# Nanobody design against a sigma-70 family RNA polymerase sigma factor

Target, a sigma-70 family RNA polymerase sigma factor (possibly a single domain): MYVIDNEQYTILKETAAKFIPAEDLDDLVHEVFLQLYESPEKLKKLIKNNNLKWYFIRTCKNNYYSKTSKYHYKYRRLHKEITFTNDLMRYNFVLKTEKIYFIKDSELINKLLEELYWYDRELFKLYVLGDNDGKSYTYSSLSKKTKISRMNIYITIKKVKKHIKNRLKEIRNGL

Starting nanobody, numbered sequentially along the chain: DVQLVESGGGLVQPGGSLRLSCAASESSISDYVMAWYRQGPGEQRELVAVIFVEGIAFYADSVKGRFTISRDNAKNMVYLLMSNLRPEDTAVYYCNRPSGGPWGQGTQVTVSS

Co-folded model of the target and the binder:
Amino acid sequence: MYVIDNEQYTILKETAAKFIPAEDLDDLVHEVFLQLYESPEKLKKLIKNNNLKWYFIRTCKNNYYSKTSKYHYKYRRLHKEITFTNDLMRYNFVLKTEKIYFIKDSELINKLLEELYWYDRELFKLYVLGDNDGKSYTYSSLSKKTKISRMNIYITIKKVKKHIKNRLKEIRNGL
Amino acid sequence: DVQLVESGGGLVQPGGSLRLSCAASESSISDYVMAWYRQGPGEQRELVAVIFVEGIAFYADSVKGRFTISRDNAKNMVYLLMSNLRPEDTAVYYCNRPSGGPWGQGTQVTVSS
Repeated sequence: MYVIDNEQYTILKETAAKFIPAEDLDDLVHEVFLQLYESPEKLKKLIKNNNLKWYFIRTCKNNYYSKTSKYHYKYRRLHKEITFTNDLMRYNFVLKTEKIYFIKDSELINKLLEELYWYDRELFKLYVLGDNDGKSYTYSSLSKKTKISRMNIYITIKKVKKHIKNRLKEIRNGL
Repeated sequence: DVQLVESGGGLVQPGGSLRLSCAASESSISDYVMAWYRQGPGEQRELVAVIFVEGIAFYADSVKGRFTISRDNAKNMVYLLMSNLRPEDTAVYYCNRPSGGPWGQGTQVTVSS
């Protein structure tokens, strides 16, 4: 059994703090550690190959970029007052973590979301689009807002992203 | 720990309305997500509506626009206002927390022409 001890956790968190603002640090670090523990064979290989620190830092950067990109963040702030036409941009920002880029068709995204169980769809939409005040949710802030555990939110969002990714592959392959 | 009692069901004609109530006791529901479920004849229990602590509500597609879930935390109550009822809405209705807990007896809603 591979466990990241407190000393390793502290070192990794302090390293990530050098490039992640303090307000986002705890949520992002926690999310990356949850992903690692969900993949114990990957964690074992990373420890064995002495690649854990490199993987952790790269994953933190990738997750931070996908959620809080200055370009996507700037677009969200600029479009708070003219909201409806920017849903596609918000979906693209969130879906970037699955390397799903350049979805140009809001009808396609809506169709794929309608294939989901309605609870998962509505939670994902709340996470991505917010509740009309224009604020971006993190897993932590959505968990506080809804009282759904951060882990359950993460699992639901991951399931939705996987569905969209698989369906887009099928569509791209002419299915 | 929490005890939930559903009421307000009955026989109603298509197009009619009913208001279901869920009375919670033994513990406060104010910090919990609450939900209504239903179980039709020979069917599995299904989630119908969810209300979060701060009042955001999600609805199954089959009831969206016709049903309204609400809560009164001061009275420790959850409600389901059902309008434009259809025969397909015939079921025993239950409230519970989506995170789990003991089920109550439910309340029967029958929509019959």

All structures and outcomes here were computationally predicted, and none has been tested experimentally.

## 1. Phe58Leu

Following Phe58Leu in the binder's CDR2, the predicted complex was about as stable as that of the starting design, which remained the running best.

Phe58 lay across a helical patch of the target made up of Trp118, Tyr119, Glu122, Leu123 and Leu126. The smaller leucine reached only Tyr119 and Glu122, and binder Asp61 came close to the like charge of target Glu122. These changes looked unfavorable and did not explain the tie.

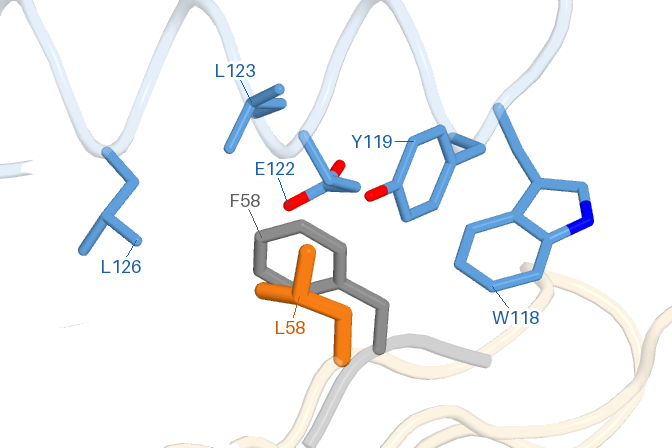
Phe58Leu beside target Trp118, Tyr119, Glu122, Leu123 and Leu126, with the old side chain in gray, the new one in orange and target residues in blue. Only one of the repeated predictions is pictured each time, with dashes for its possible hydrogen bonds; the discussion ignores those that don't recur across predictions.

## 2. Pro98Met

Given Pro98Met in CDR3, the binder was expected to bind the target better, and this variant became the running best.

Pro98 had made no lasting contact, whereas methionine reached target Tyr119. Its long, flexible, sulfur-containing side chain suits an aromatic partner, and the added nonpolar contact probably accounted for the gain.

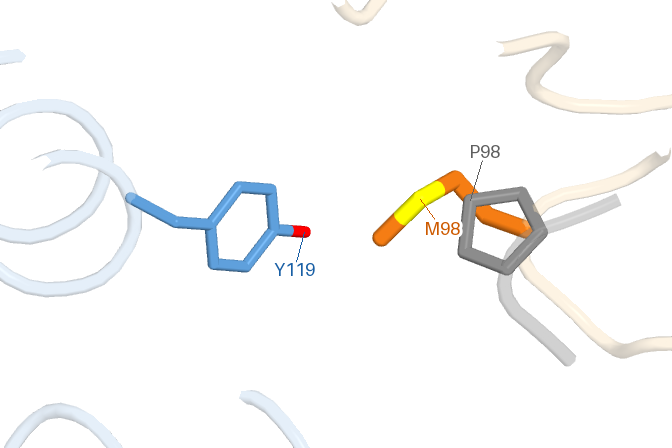
Pro98Met shown with target Tyr119.

## 3. Phe52Trp

The predicted affinity conferred by Phe52Trp in CDR2 trailed that of the running best by a wide margin, and Phe52 was retained.

The phenyl ring had rested against target Thr146 and Ile148. With tryptophan, the binder could not be placed reliably on the target, so there were no new contacts to interpret. One plausible reading was that the site had too little room for the larger indole ring.

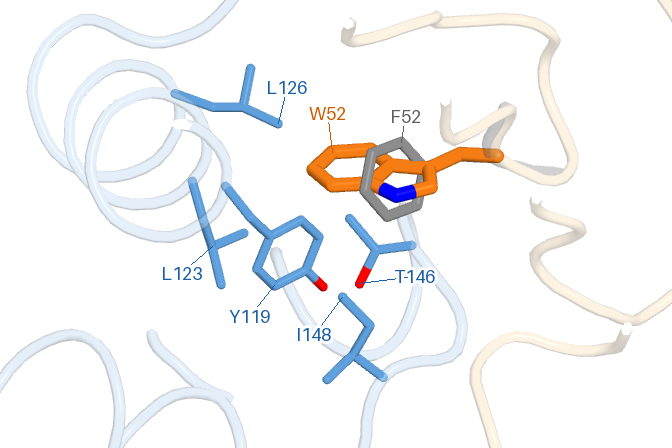
Phe52Trp among target Tyr119, Leu123, Leu126, Thr146 and Ile148.

## 4. Asp31His

For Asp31His in CDR1, the prediction was no real difference in binding, so the running best stood.

Neither aspartate nor histidine made a consistent contact with the target. Exchanging a negative charge for an imidazole ring probably mattered little because the position lay outside the interface.

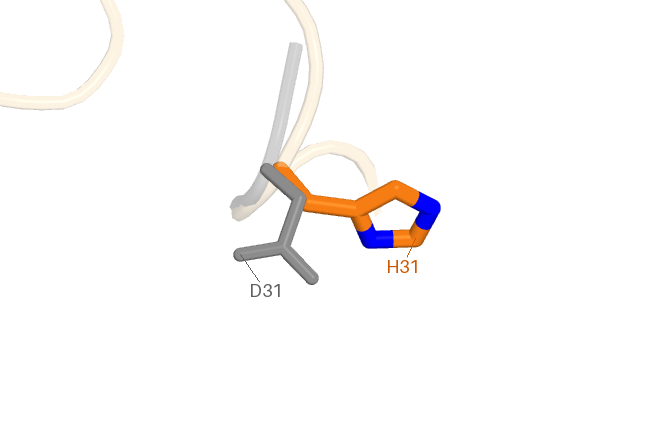
Asp31His, with no target residue near enough to be drawn.

## 5. Glu54Thr

Once Glu54Thr was introduced into CDR2, the modelled interaction persisted essentially unaltered, and the replacement was not adopted.

Glu54 both leaned against target Lys145 and formed a salt bridge with it. Threonine kept the contact but gave up the charge pairing. The bridge therefore seemed to contribute little, as is common for ion pairs that must compete with water.

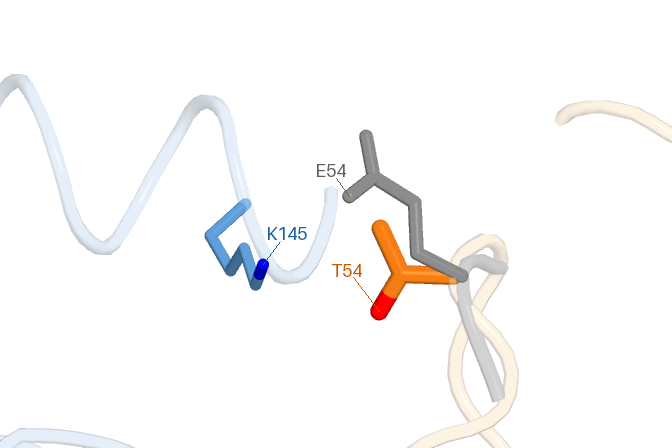
Glu54Thr next to target Lys145.

## 6. Asp31Thr

Asp31Thr left the nanobody an equally good binder in the predictions, and Asp31 stayed.

Where aspartate had no regular partner, threonine just grazed target Lys147. So marginal a contact apparently added nothing. Together with the histidine variant, this suggested that this CDR1 position was tolerant but offered little to gain.

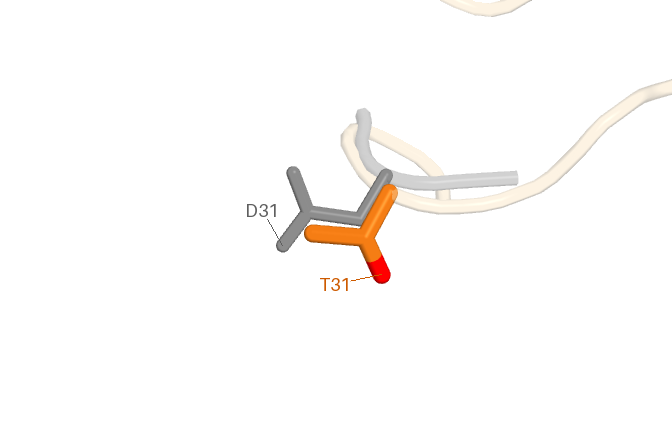
Asp31Thr, with no target residue within drawing range.

## 7. Phe58Val

Following Phe58Val, the computed complex was less stable than that of the running best, which kept its phenylalanine.

Valine touched target Trp118 and Glu122 but lost the ring's contacts with Tyr119, Leu123 and Leu126. Binder Lys64 also came near target Lys125, a potentially repulsive pairing. The short, branched side chain may have covered too little of the patch, although the earlier tie with leucine showed that lost contacts did not always carry a cost.

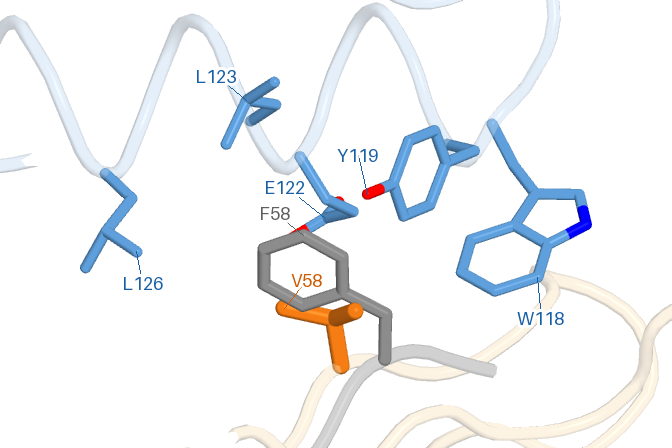
Phe58Val with target Trp118, Tyr119, Glu122, Leu123 and Leu126.

## 8. Ser99Glu

With Ser99Glu in CDR3, the binder was predicted to bind the target better. The replacement joined Met98 in the running best.

Neither serine nor glutamate held a persistent contact with the target in this design, so the contacts did not explain the improvement. An effect on loop shape, or a longer-range attraction to the lysine-rich target, was possible but unconfirmed.

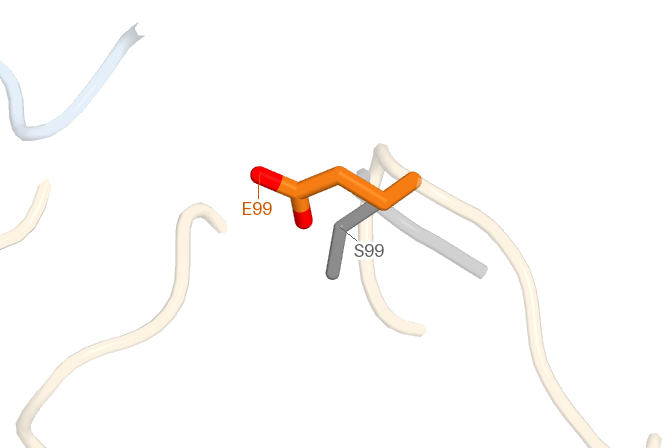
Ser99Glu, with no target residue close enough to appear.

## 9. Ile56Tyr

The modelled affinity conferred by Ile56Tyr in CDR2 fell below that of the running best, and the variant was set aside.

Ile56 had fitted against target Leu126 and Lys145. Tyrosine made no dependable contact with the target, and binder Lys64 ended up near the like charge of target Arg121. A compact aliphatic group probably suited the leucine and the hydrocarbon stem of the lysine better than a long, rigid ring with a polar tip.

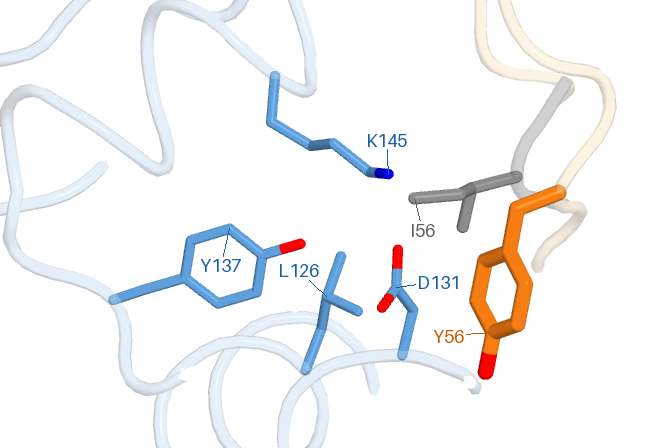
Ile56Tyr amid target Leu126, Asp131, Tyr137 and Lys145.

## 10. Phe58Met

For Phe58Met, the computed verdict was weaker binding, and Phe58 again stayed in place.

Methionine preserved the contacts with target Trp118, Tyr119, Glu122 and Leu123 but missed Leu126, while binder Asp61 approached target Glu122. Neither change readily explained the result, because leucine had shown both and still tied, albeit in an earlier design. Side-chain shape or flexibility may have mattered more than the extent of contact.

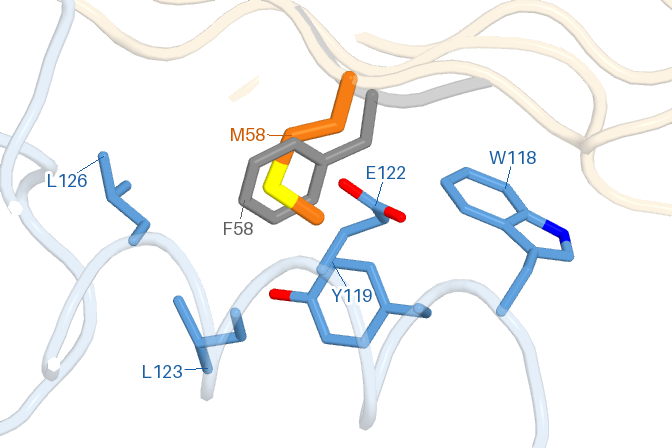
Phe58Met alongside target Trp118, Tyr119, Glu122, Leu123 and Leu126.

## 11. Val53Pro

Once Val53Pro was introduced into CDR2, the predicted interaction strengthened. Pro53 was carried forward with Met98 and Glu99.

Valine and proline both sat against Lys147, in a loop of the target, so no new partner accounted for the gain. Proline restricts backbone motion, and it may have held CDR2 in a suitable shape immediately beside Phe52.

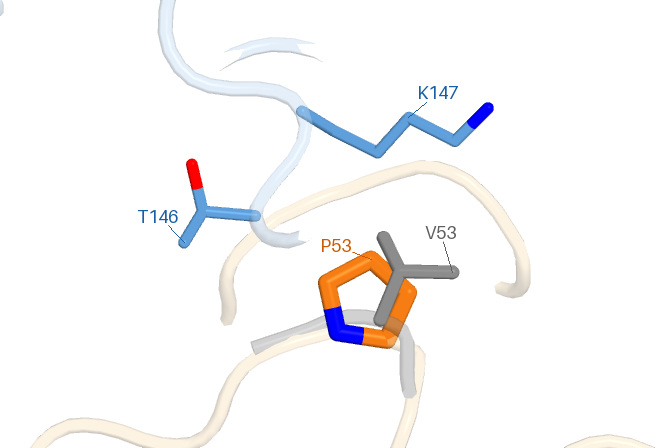
Val53Pro near target Thr146 and Lys147.

## 12. Tyr59Leu

Tyr59Leu in CDR2 left the nanobody a comparable binder by prediction, and the running best was unchanged.

Tyrosine and leucine each only brushed target Trp118. Although position 59 adjoined Phe58 in the sequence, its own ring and hydroxyl appeared to do little at the interface.

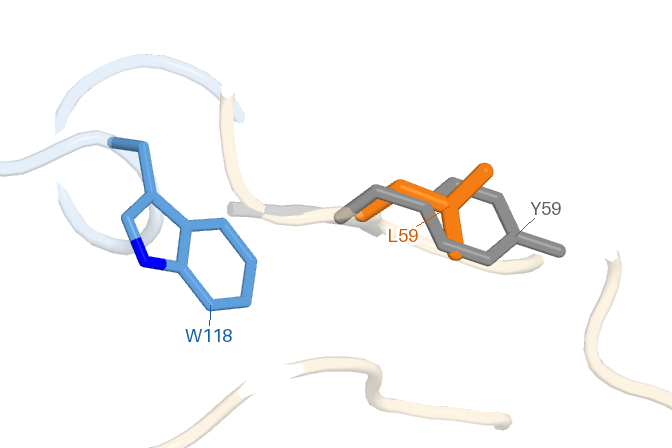
Tyr59Leu shown with target Trp118.

## 13. Val33Pro

Following Val33Pro in CDR1, the modelled complex was more stable, and the running best now carried Pro33, Pro53, Met98 and Glu99.

Val33 had only skimmed target Thr146 and Ile148, whereas proline settled against Lys147 and Ile148. Other contacts appeared with it: binder Leu47 reached target Tyr119, and binder Met98 and Glu99 both met target Ile148. The compact ring seemed to let the binder seat more closely, so the benefit probably extended beyond proline's own contacts.

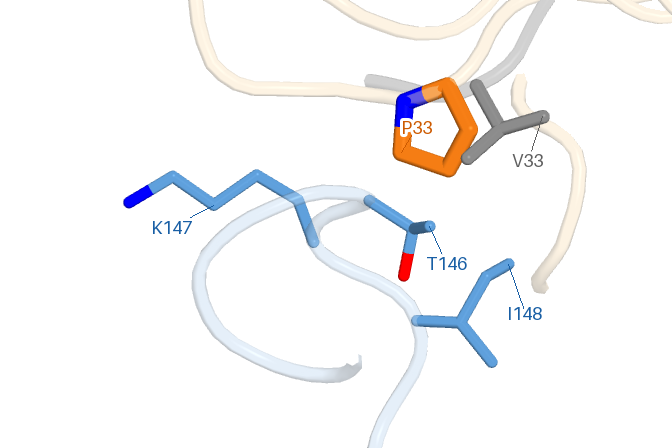
Val33Pro beside target Thr146, Lys147 and Ile148.

## 14. Phe52Gln

Given Phe52Gln, the binder was expected to bind the target far worse, and the replacement was discarded.

Phenylalanine had been in contact with target Thr146 and Ile148, but the glutamine variant yielded no trustworthy binding arrangement. A flexible, polar amide was presumably a poor substitute for a nonpolar ring there. Since the larger tryptophan had also fared very badly, the site appeared selective for both size and chemistry.

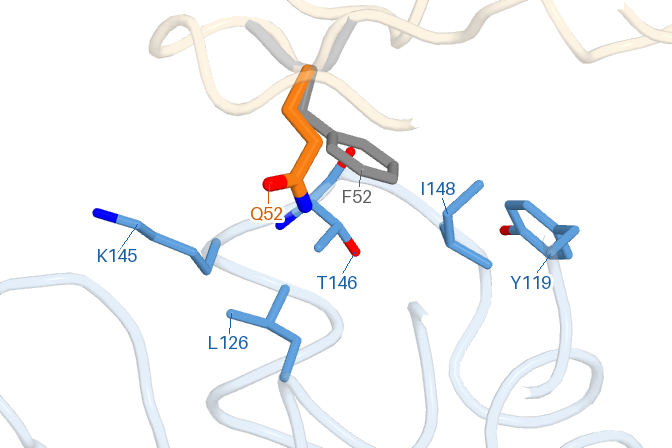
Phe52Gln, superimposed on the earlier design's pose, with target Tyr119, Leu126, Lys145, Thr146 and Ile148.

## 15. Glu99Gly

The computed affinity conferred by Glu99Gly roughly equalled that of the running best, which retained Glu99.

By this stage, Glu99 lay against target Ile148 and hydrogen-bonded to Ser149, including its backbone, and to Asn152. Glycine lost all of these. Binder Pro33 and Met98 also lost contact with target Ile148, as did binder Leu47 with target Tyr119. The contacts did not explain the tie, which cautioned against crediting glutamate's earlier gain to hydrogen bonds.

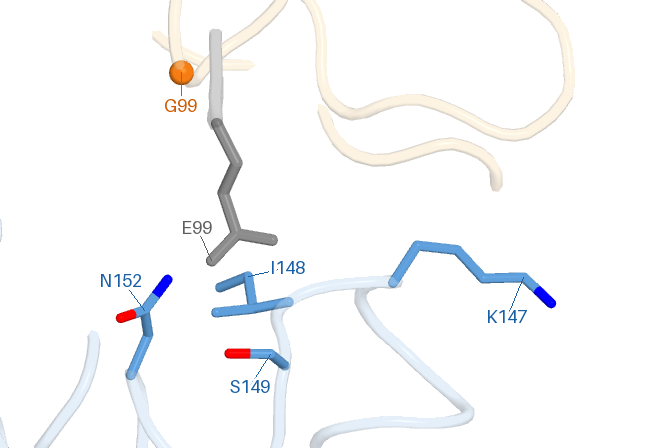
Glu99Gly with target Lys147, Ile148, Ser149 and Asn152.

## 16. Tyr59Ile

For Tyr59Ile, the prediction was no appreciable change in binding, and Tyr59 was kept.

Isoleucine, like the tyrosine it replaced, made only glancing contact with target Trp118. This agreed with the leucine variant and suggested that aromatic and aliphatic side chains served equally well at this peripheral position.

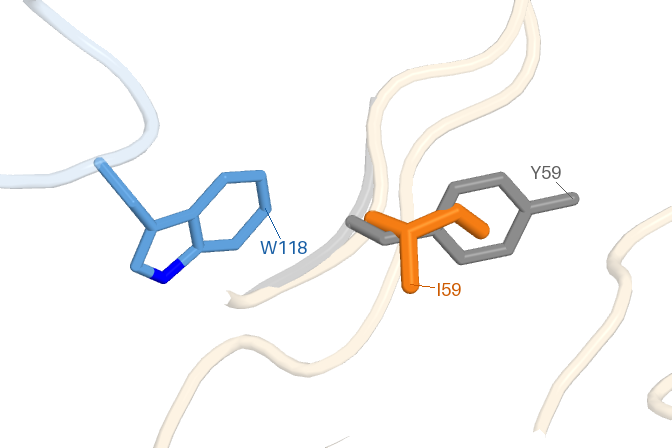
Tyr59Ile next to target Trp118.

## The best design

The overall best was the variant from trial 13, combining Val33Pro, Val53Pro, Pro98Met and Ser99Glu. It was predicted to bind far better than the starting design, and its interface was modelled with confidence.

Final sequence: DVQLVESGGGLVQPGGSLRLSCAASESSISDYPMAWYRQGPGEQRELVAVIFPEGIAFYADSVKGRFTISRDNAKNMVYLLMSNLRPEDTAVYYCNRMEGGPWGQGTQVTVSS

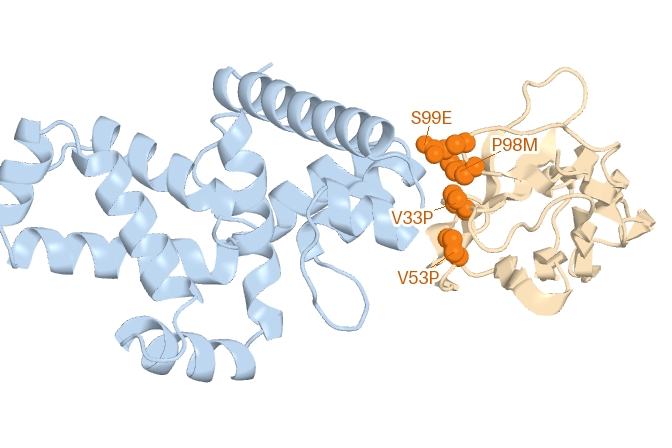
The whole final complex, with the target in pale blue, the binder in pale orange and the side chains that differ from the start as orange spheres.

## What this target wants from a binder

The predictions favored largely nonpolar coverage of two neighboring target surfaces: the helical patch from Trp118 to Leu126, and the stretch from Lys145 to Ile148 where a helix gives way to a loop.

On the helical patch, they favored phenylalanine at binder position 58, with leucine the only tested substitute that held level. Compact Ile56 covered target Leu126, and the long side chain of Met98 reached both target Tyr119 and Ile148. Binder Leu47, Val50 and Ala60 surrounded target Trp118 and Tyr119 but were never varied. Nor was binder Asp61, which formed a salt bridge with target Arg121 while lying near the like charge of target Glu114.

On the second surface, binder Phe52, against target Thr146 and Ile148, was the most sensitive position tested. Prolines were favored at binder positions 33 and 53, both in contact with target Lys147. Polar contacts appeared less decisive: the salt bridge from binder Glu54 and the hydrogen bonds from binder Glu99 could each be removed without an evident predicted cost, although glutamate had outperformed serine at 99. Binder positions 31 and 59 tolerated every replacement tried.

Above all, the predictions argued against tryptophan or glutamine at binder position 52, and less sharply against tyrosine at 56 and valine or methionine at 58.